Client: The target is the polymer-forming cytoskeletal protein from Comamonadaceae, possibly a single domain of it.
Target sequence: MNDRTNEAGCIVIGEGVTVSGKFVVPGRAVINGSLEGDLQADEILVGAQGKLVGNIKVRKADVFGEVHDTLLASEHLIIRSTGRVNGNASYGEIEIERGGLVQGAIVPAKAAVAVPAVLKPADLQIVSGQ
Starting binder, a 70-residue minibinder: SISFFPAYLKIDKPGNNIYIDMRISISPEDISKFIRLFTELKEENEDRKKIKIEIEQISKNELDVKITIQ

Predicted complex (target, then binder):
């Protein structure tokens, strides 16, 4: 049992368990079984045997197993070497390990966010009238 | 083995916003462990007005659990 599950409300869905429905949990969700539906949490870990289907909204996602349909990871999405993300994935930052797979649409969570324009001098500080 | 493989929820900070409305599919051999888990969770929190836990067995292998924590 991982001690980190004790810091906030969390849920663990074990292998061989299939659940469906709506889940709003303020902390961490660990999915080693099968979950279908709506999930909102701070962090998710989808274990290598885990399968997650539906509308998933988190801050951070760590994917060893399968995620289908819609995943929003507003800060960070990590797709591990066994991980599979099928459908629409939105992310703040994304990391895909060698062997990880994404099939479908991948977009930044803030599609209207300014281009990373750290190389544009005009965005620094400015002098009026320029 | 003794693996705690069913879903479980740990409530260690009262007042956290939690909403779970789920149907659990699990073998008939294990469903009584789930019912006991959620019943114990309900009893541990029966004095807390912001915590509502509803448990309904639908069939030999299906359990509806609704947990609301405001």
């Amino acid at each position: 049992m991982n001690d980190r599950t004790n810091e906030a409300g969390c849920i663990v869905i074990g292998e061989g368990v299939t659940v469906s429905g709506k889940f709003v949990v303020p902390g961490r969700a660990v999915i080693n079984g099968s979950l279908e539906g709506d999930l909102q949490a701070d962090e998710i870990l989808v274990g290598a045997q885990g399968k997650l289907v539906g509308n998933i909204k988190v801050r951070k996602a760590d994917v060893f197993g399968e995620v289908h349909d819609t995943l929003l990871a507003s800060e960070h999405l990590i797709i591990r070497s066994t991980g599979r993300v099928n459908g629409n994935a939105s992310y703040g930052e994304i990391e895909i390990e060698r062997g990880g797979l994404v099939q479908g649409a991948i977009v930044p969570a803030k599609a209207a966010v300014a281009v990373p324009a750290v190389l544009k001098p005009a965005d620094l500080q400015i002098v009026s009238g320029q | 083995s003794i693996s705690f493989f069913p879903a479980y929820l740990k409530i260690d900070k009262p007042g956290n916003n939690i909403y779970i409305d789920m149907r659990i599919s699990i073998s008939p051999e294990d469903i009584s462990k789930f019912i006991r888990l959620f019943t114990e969770l309900k009893e541990e929190n029966e004095d807390r007005k912001k915590i509502k836990i509803e448990i309904e067995q639908i069939s030999k292998n299906e359990l509806d659990v609704k947990i609301t924590i405001q």
Structures and effects alike are computed from modelled interfaces, not measured by experiment. Can A7P and K10L, in the binder's first loop and first strand, together be regarded as beneficial for engagement of the target?

Consultant: Yes, the pair is predicted to be beneficial, by a large margin, and it becomes the baseline. The starting binder has no reliable modelled placement on the target, so there are no old contacts to compare. In the mutant, binder Pro7 rests against target Gly16. Binder Leu10 lies against target Val12, and its backbone hydrogen-bonds with the backbone of that residue. A plausible reason is that leucine suits a greasy valine better than charged lysine does, though the two substitutions are not separated.

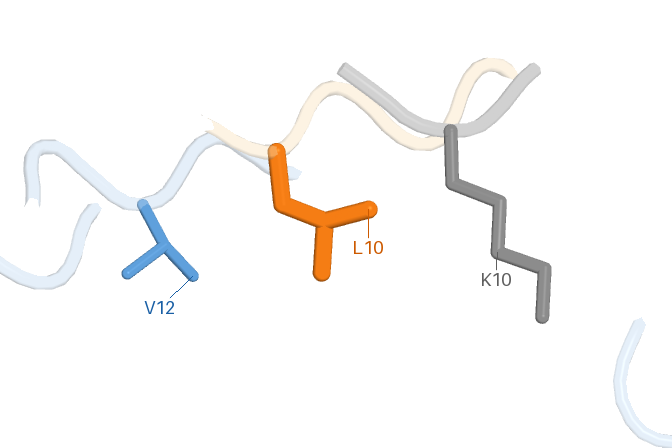
K10L beside target Val12, with the old side chain in gray, the new one in orange and the target in blue; the old binder is laid onto the new pose. These views use one predicted model apiece and draw its polar contacts as dashes; some don't hold up in repeat predictions, and the text doesn't count them.

Client: Identify the impact of I18M, in the binder's second strand, on the predicted binding strength.

Consultant: Predicted binding strength increases, again by a large margin, and the mutant becomes the baseline. Binder Ile18 sits against target Pro26; Met18 instead reaches target Gly9 and Cys10. Elsewhere, binder Tyr8 gains contact with target Glu15, and the Lys13 side chain hydrogen-bonds to the backbone of target Asn6, while binder Ile20 loses target Val25. Methionine's longer, flexible side chain probably helps it reach this patch.

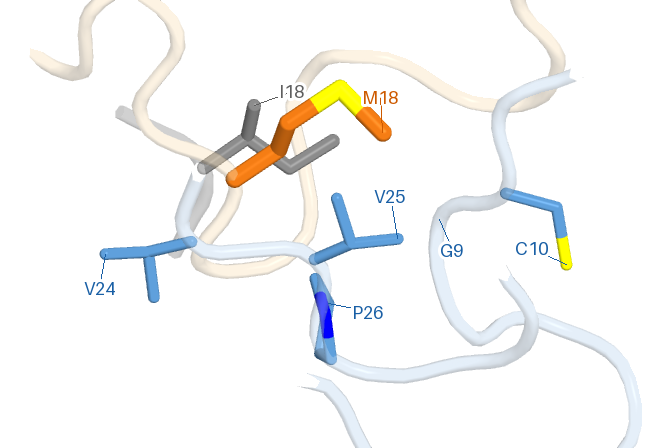
I18M, shown with target Gly9, Cys10, Val24, Val25 and Pro26.

Client: With D12P in the loop and N17G and Y19F in strand two, does the mutant still hold onto the target as well as before?

Consultant: Yes, and the prediction is that it holds on better; the gain is plain, and the baseline moves to this mutant. The contacts don't explain why. Binder Asp12 has a backbone hydrogen bond with target Cys10, which Pro12 gives up for a marginal touch. Position 17 stays at the edge of target Val24 and Pro26. Phe19 keeps Tyr19's contacts with target Lys22 and Val24, including the backbone hydrogen bond with Val24. The Lys13 bond to target Asn6 disappears. No single substitution can be credited.

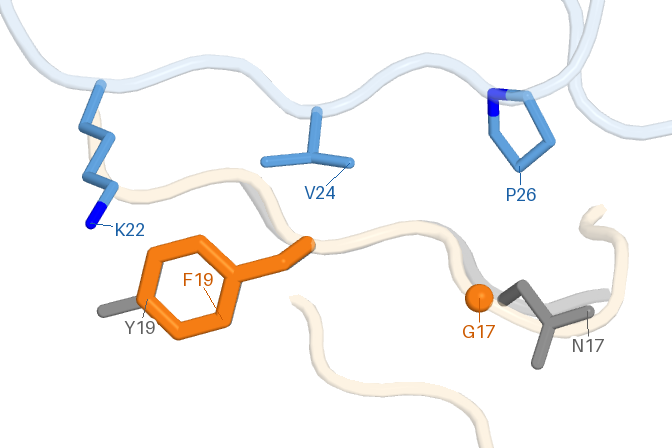
Y19F and N17G, shown with target Lys22, Val24 and Pro26.

Client: Verdict on L9I in strand one with F19Y in strand two?

Consultant: Neutral, by prediction, so the baseline stays. Binder Leu9 lies against target Ile13; Ile9 touches target Ile11, Ile13 and Val17. Tyr19 repeats Phe19's contacts with target Lys22 and Val24, and binder Tyr8 loses target Glu15. Leucine and isoleucine are similar in size and greasiness, which may be why the exchange costs little. The hydroxyl at position 19 also appears to matter little, unless the two effects cancel.

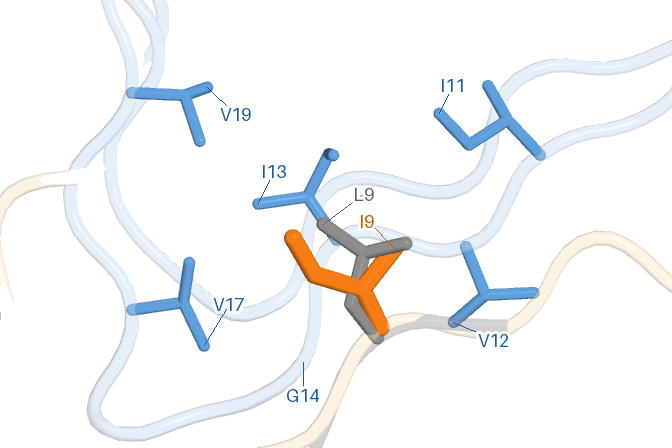
L9I, shown with target Ile11, Val12, Ile13, Gly14, Val17 and Val19.

Client: Does combining Y8F in strand one with F19G in strand two reduce the binder's predicted affinity for the target?

Consultant: Yes, it is predicted to reduce it, plainly, and the baseline is kept. Binder Tyr8 touches target Gly14 and Glu15 and hydrogen-bonds to target Asn32. Phe8 keeps Gly14 and the backbone hydrogen bond there, but loses the other two. Gly19 keeps its backbone bond with target Val24 but has no side chain to cover Lys22 and Val24. Lost side-chain contact probably contributes, but the shares of the two substitutions are unknown.

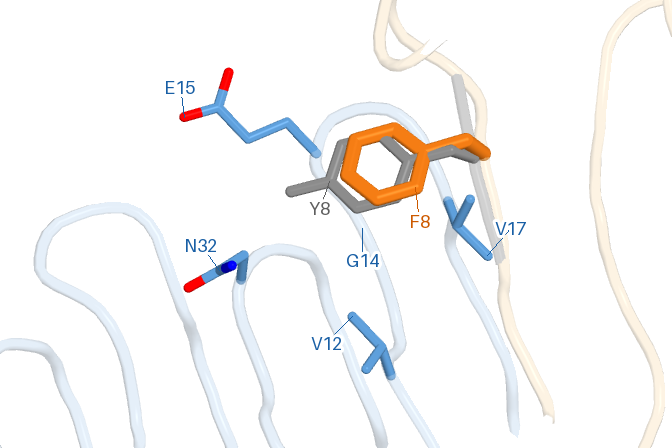
Y8F, shown with target Val12, Gly14, Glu15, Val17 and Asn32.

Client: Can L9Q, M18Q and S25M, spread over both strands, be regarded as beneficial for engagement of the target?

Consultant: No, they are predicted to be strongly detrimental, and the baseline stands. There, binder Leu9 rests against target Ile13, Met18 against target Gly9, Cys10 and Pro26, and Ser25 against target Thr18, with a backbone hydrogen bond. The mutant has no dependable modelled placement, so none of these contacts can be counted on. Putting polar glutamine at two greasy contact points is a likely cause, but the trio cannot be untangled.

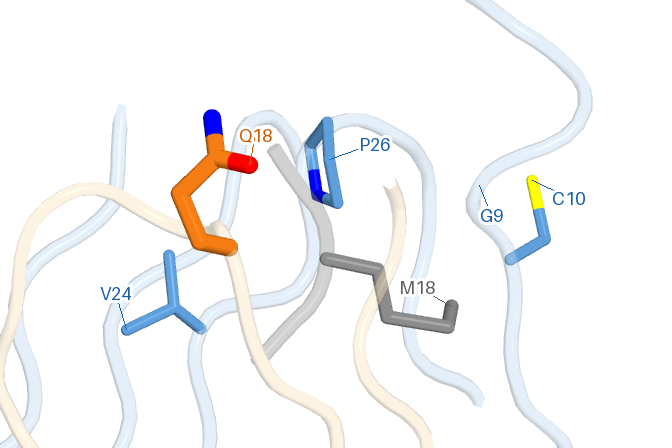
M18Q, laid onto the earlier design's pose, with target Gly9, Cys10, Val24 and Pro26.

Client: Identify the impact of M18L, with R36K in the first helix, on the predicted binding strength.

Consultant: Predicted binding strength decreases sharply, and the baseline is unchanged. Binder Leu18 keeps target Pro26 but loses target Gly9 and Cys10. The whole binder also sits differently: Pro6 leaves target Glu15, Pro7 leaves Gly16, and Tyr8 loses its backbone bond with Gly14. Position 36 has no lasting contact with the target before or after, so suspicion falls on position 18, where leucine is shorter than methionine.

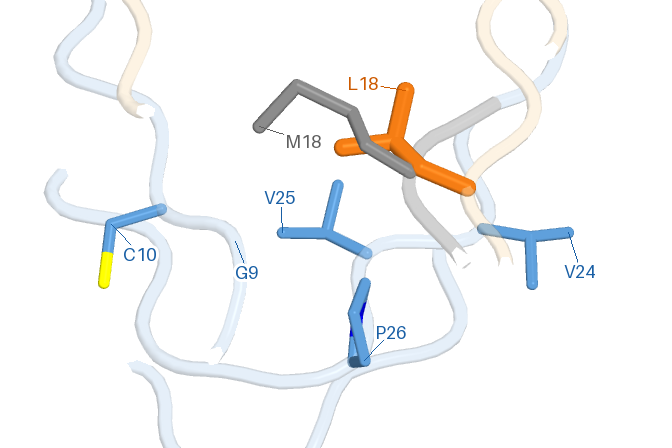
M18L, shown with target Gly9, Cys10, Val24, Val25 and Pro26.

Client: With Y8H, K13E, P14L and D21E, does the mutant still hold onto the target as well as before?

Consultant: No, it is predicted to hold on less well, a plain loss, and the baseline stays. Binder His8 keeps target Gly14 but loses Glu15 and the hydrogen bond to Asn32. In the loop, Glu13 stays against target Ala8 and adds a backbone bond with Gly9, while Leu14 only skims Ala8 and Gly9. Glu21 preserves Asp21's backbone bond with target Lys22, and binder Leu9 gains Ile11. The lost tyrosine contacts may matter, but four substitutions arrive together.

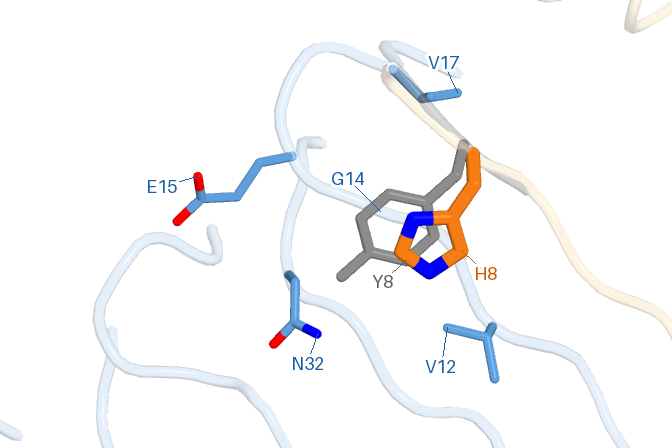
Y8H, shown with target Val12, Gly14, Glu15, Val17 and Asn32.

Client: Verdict on S25T, in strand two?

Consultant: Neutral, by prediction; the baseline remains. Binder Ser25 lies against target Thr18 and shares a backbone hydrogen bond with it. Thr25 keeps the bond but loses the side-chain contact. Serine and threonine are both small and carry a hydroxyl, so a mild effect is unsurprising.

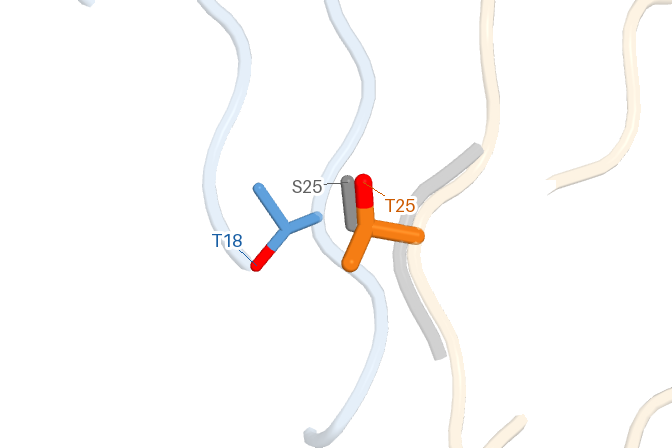
S25T, shown with target Thr18.

Client: Does K13R, in the loop between the strands, reduce the binder's predicted affinity?

Consultant: No, it is predicted to leave it as is, so the baseline is not replaced. Arg13 stays against target Ala8, as Lys13 does, and adds a backbone hydrogen bond with target Gly9. Binder Leu9 also picks up target Ile11. These extra contacts bring no predicted gain. Both side chains are long and positively charged, which probably makes them interchangeable here.

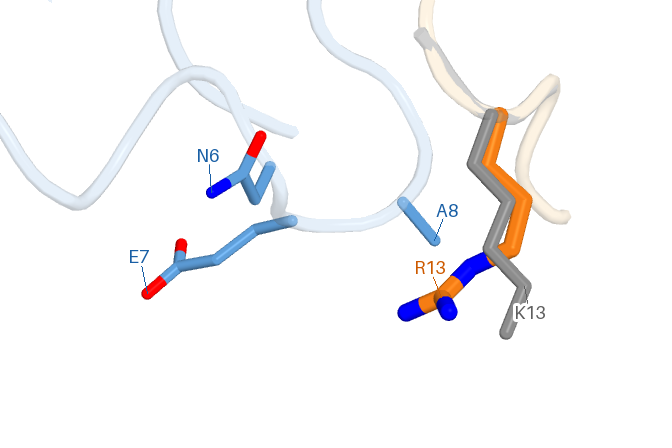
K13R, shown with target Asn6, Glu7 and Ala8.

Client: Can P6L, Y8A and G15S be regarded as beneficial for engagement of the target?

Consultant: No, the trio is predicted to be detrimental, plainly so, and the baseline holds. Binder Pro6 rests against target Glu15; Leu6 has no lasting contact. Ala8 keeps the backbone bond with target Gly14 but loses all of tyrosine's side-chain contacts, including Asn32. Ser15 gains contact with target Ala8 and a side-chain hydrogen bond to the backbone of Gly9. That gain evidently doesn't offset the rest; alanine is probably too small to replace tyrosine's contacts.

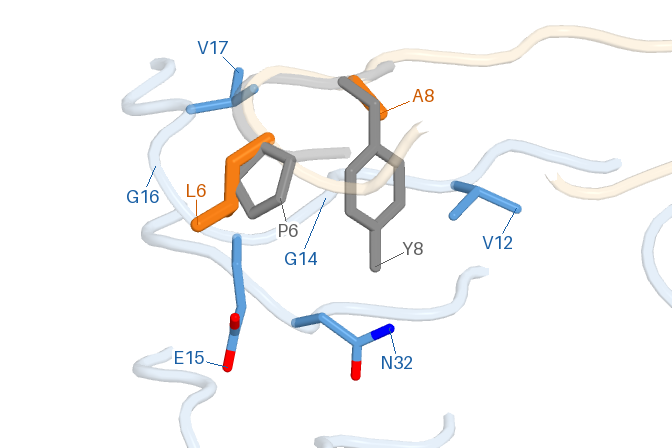
Y8A and P6L, shown with target Val12, Gly14, Glu15, Gly16, Val17 and Asn32.

Client: Identify the impact of P14L, G15A and N16K in the loop, plus S25T in strand two, on the predicted binding strength.

Consultant: Predicted binding strength increases plainly, and this mutant becomes the baseline. Binder Ala15 now rests against target Ala8, which Gly15 only skims. Leu14 makes slight contact with target Gly9 instead of Ala8, and Lys16 stays at the edge of Pro26, as Asn16 does. Thr25 keeps its backbone bond with target Thr18 but loses side-chain contact, and Leu9 adds Ile11. S25T is neutral alone, so the gain probably comes from the loop, perhaps from alanine's added methyl group.

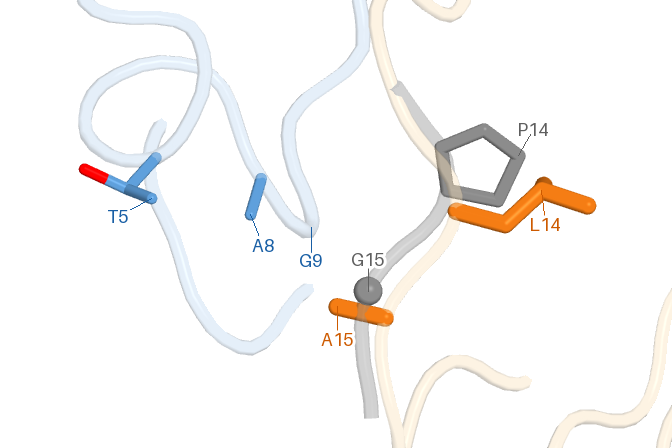
G15A and P14L, shown with target Thr5, Ala8 and Gly9.

Client: On this new baseline, with P6K, L9I and G17M, does the mutant still hold onto the target as well as before?

Consultant: No, it is predicted to hold on less well, a plain loss, and the baseline stays. Binder Lys6 makes only slight contact with target Glu15, where Pro6 sits firmly. Ile9 keeps target Ile11 and Ile13 and adds Val17, while Met17 gains nothing over Gly17. Binder Tyr8 loses target Glu15 and Asn32. Lys13 trades its backbone bond with Gly9 for one with Cys10 and touches Glu7. Contacts shift both ways, so they don't settle the cause.

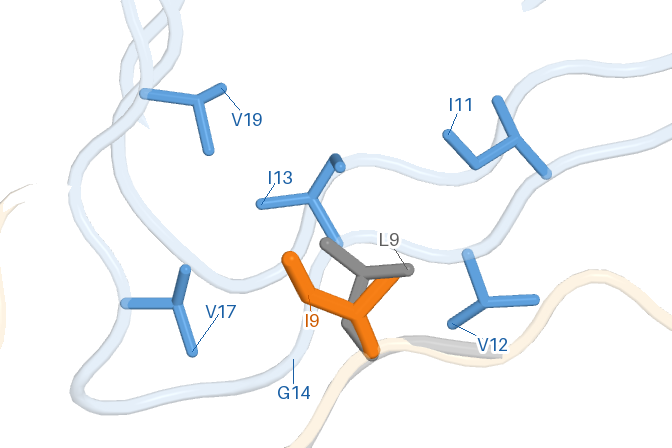
L9I, shown with target Ile11, Val12, Ile13, Gly14, Val17 and Val19.

Client: Verdict on P6S, K13W and D21M?

Consultant: Detrimental, by a large predicted margin; the baseline is retained. Binder Ser6 loses target Glu15. Trp13 touches target Arg4 and Ala8 but gives up the backbone bond with Gly9. Met21 keeps the backbone bond with target Lys22. Nearby, Pro7 leaves target Gly16, and Tyr8 swaps Gly14 and Asn32 for Val17. Bulky tryptophan may disturb the loop, but the substitutions are not separated.

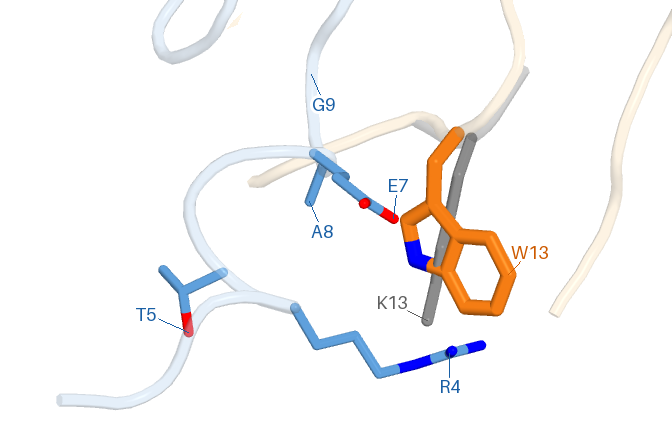
K13W, shown with target Arg4, Thr5, Glu7, Ala8 and Gly9.

Client: Does the set F4K, L9I and L37Y reduce the binder's predicted affinity?

Consultant: No, it is predicted to leave it as is, and the baseline does not move. Binder positions 4, in a loop, and 37, in the first helix, have no lasting target contact before or after. Ile9 again adds target Val17. Pro6 and Tyr8 lose target Glu15, and Tyr8 also loses Asn32, yet the prediction hardly changes. Those particular contacts therefore seem less decisive than they look.

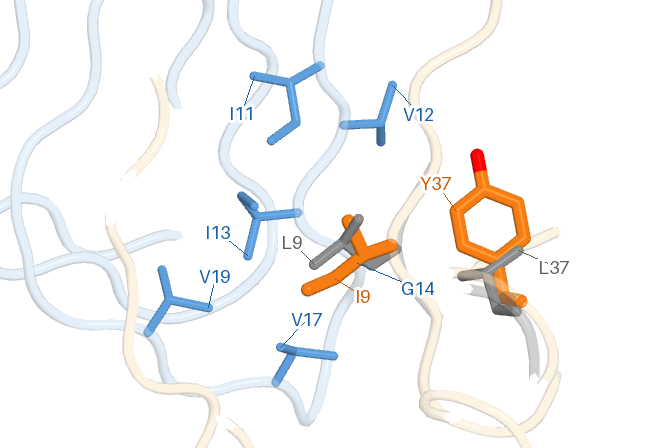
L9I and L37Y, shown with target Ile11, Val12, Ile13, Gly14, Val17 and Val19.

Client: Can F19V, in strand two, be regarded as beneficial for engagement of the target?

Consultant: No, it is predicted to be inconsequential, and the baseline stays. Binder Val19 keeps both the side-chain contact and the backbone hydrogen bond with target Val24, losing only Phe19's contact with Lys22. An aromatic ring is apparently not required here; a smaller greasy side chain serves about as well.

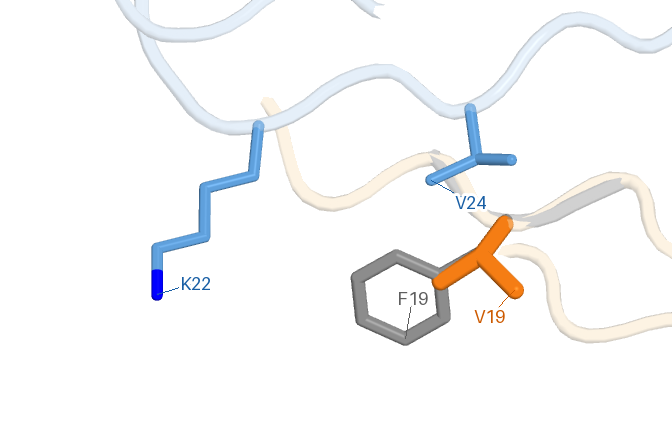
F19V, shown with target Lys22 and Val24.

Client: Identify the impact of I20E and M22S, both in strand two, on the predicted binding strength.

Consultant: Predicted binding strength decreases sharply, and the baseline is kept. There, binder Ile20 lies against target Phe23, and Met22 against target Val19 and Phe23. The mutant has no trustworthy modelled placement, so those contacts cannot be assumed to survive. Placing a charged and a small polar side chain against greasy residues is the likely reason, though the two are not tested apart.

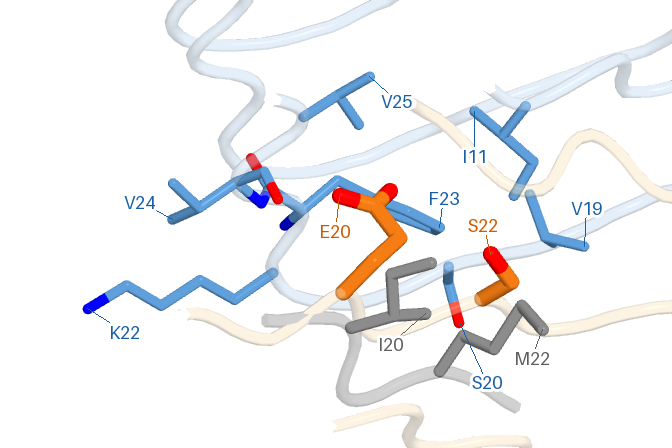
M22S and I20E, laid onto the earlier design's pose, with target Ile11, Val19, Ser20, Lys22, Phe23, Val24 and Val25.

Client: Which design is best overall, and what does this target want from a binder?

Consultant: The best is the mutant that brings in P14L, G15A, N16K and S25T on top of the earlier gains, predicted to be far better than the start.
Final sequence: SISFFPPYLLIPKLAKGMFIDMRITISPEDISKFIRLFTELKEENEDRKKIKIEIEQISKNELDVKITIQ

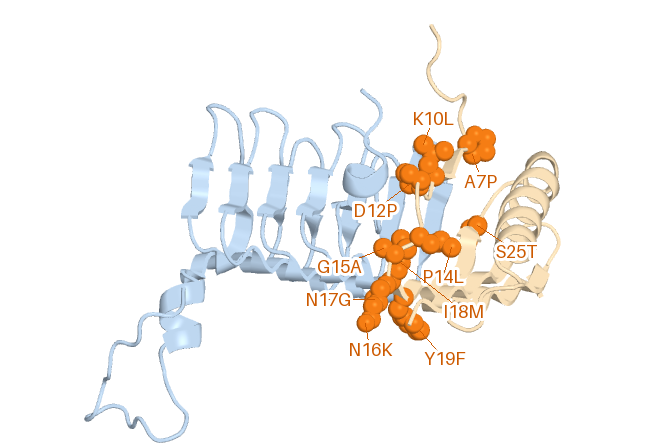
The whole final complex, with the target in pale blue, the binder in pale orange and the side chains that differ from the start as orange spheres.

Consultant: The predictions favor two binder strands that hydrogen-bond through their backbones to the target and turn greasy side chains toward it. Leu10 faces target Val12, and Ile20 and Met22 face Val19 and Phe23; keep charged or polar groups away from these spots. Position 18 favors methionine: isoleucine is weaker, and leucine and glutamine appear only in mutants that fare far worse. Position 9 accepts leucine or isoleucine. Position 19 accepts phenylalanine or valine, and probably tyrosine, but glycine looks risky.

Keep Tyr8 and Pro6: every mutant replacing either does worse, though always alongside other substitutions. At position 13, lysine or arginine works, while glutamate and tryptophan occur only in losing combinations. Ala15 suits the loop near target Ala8, and position 25 takes serine or threonine.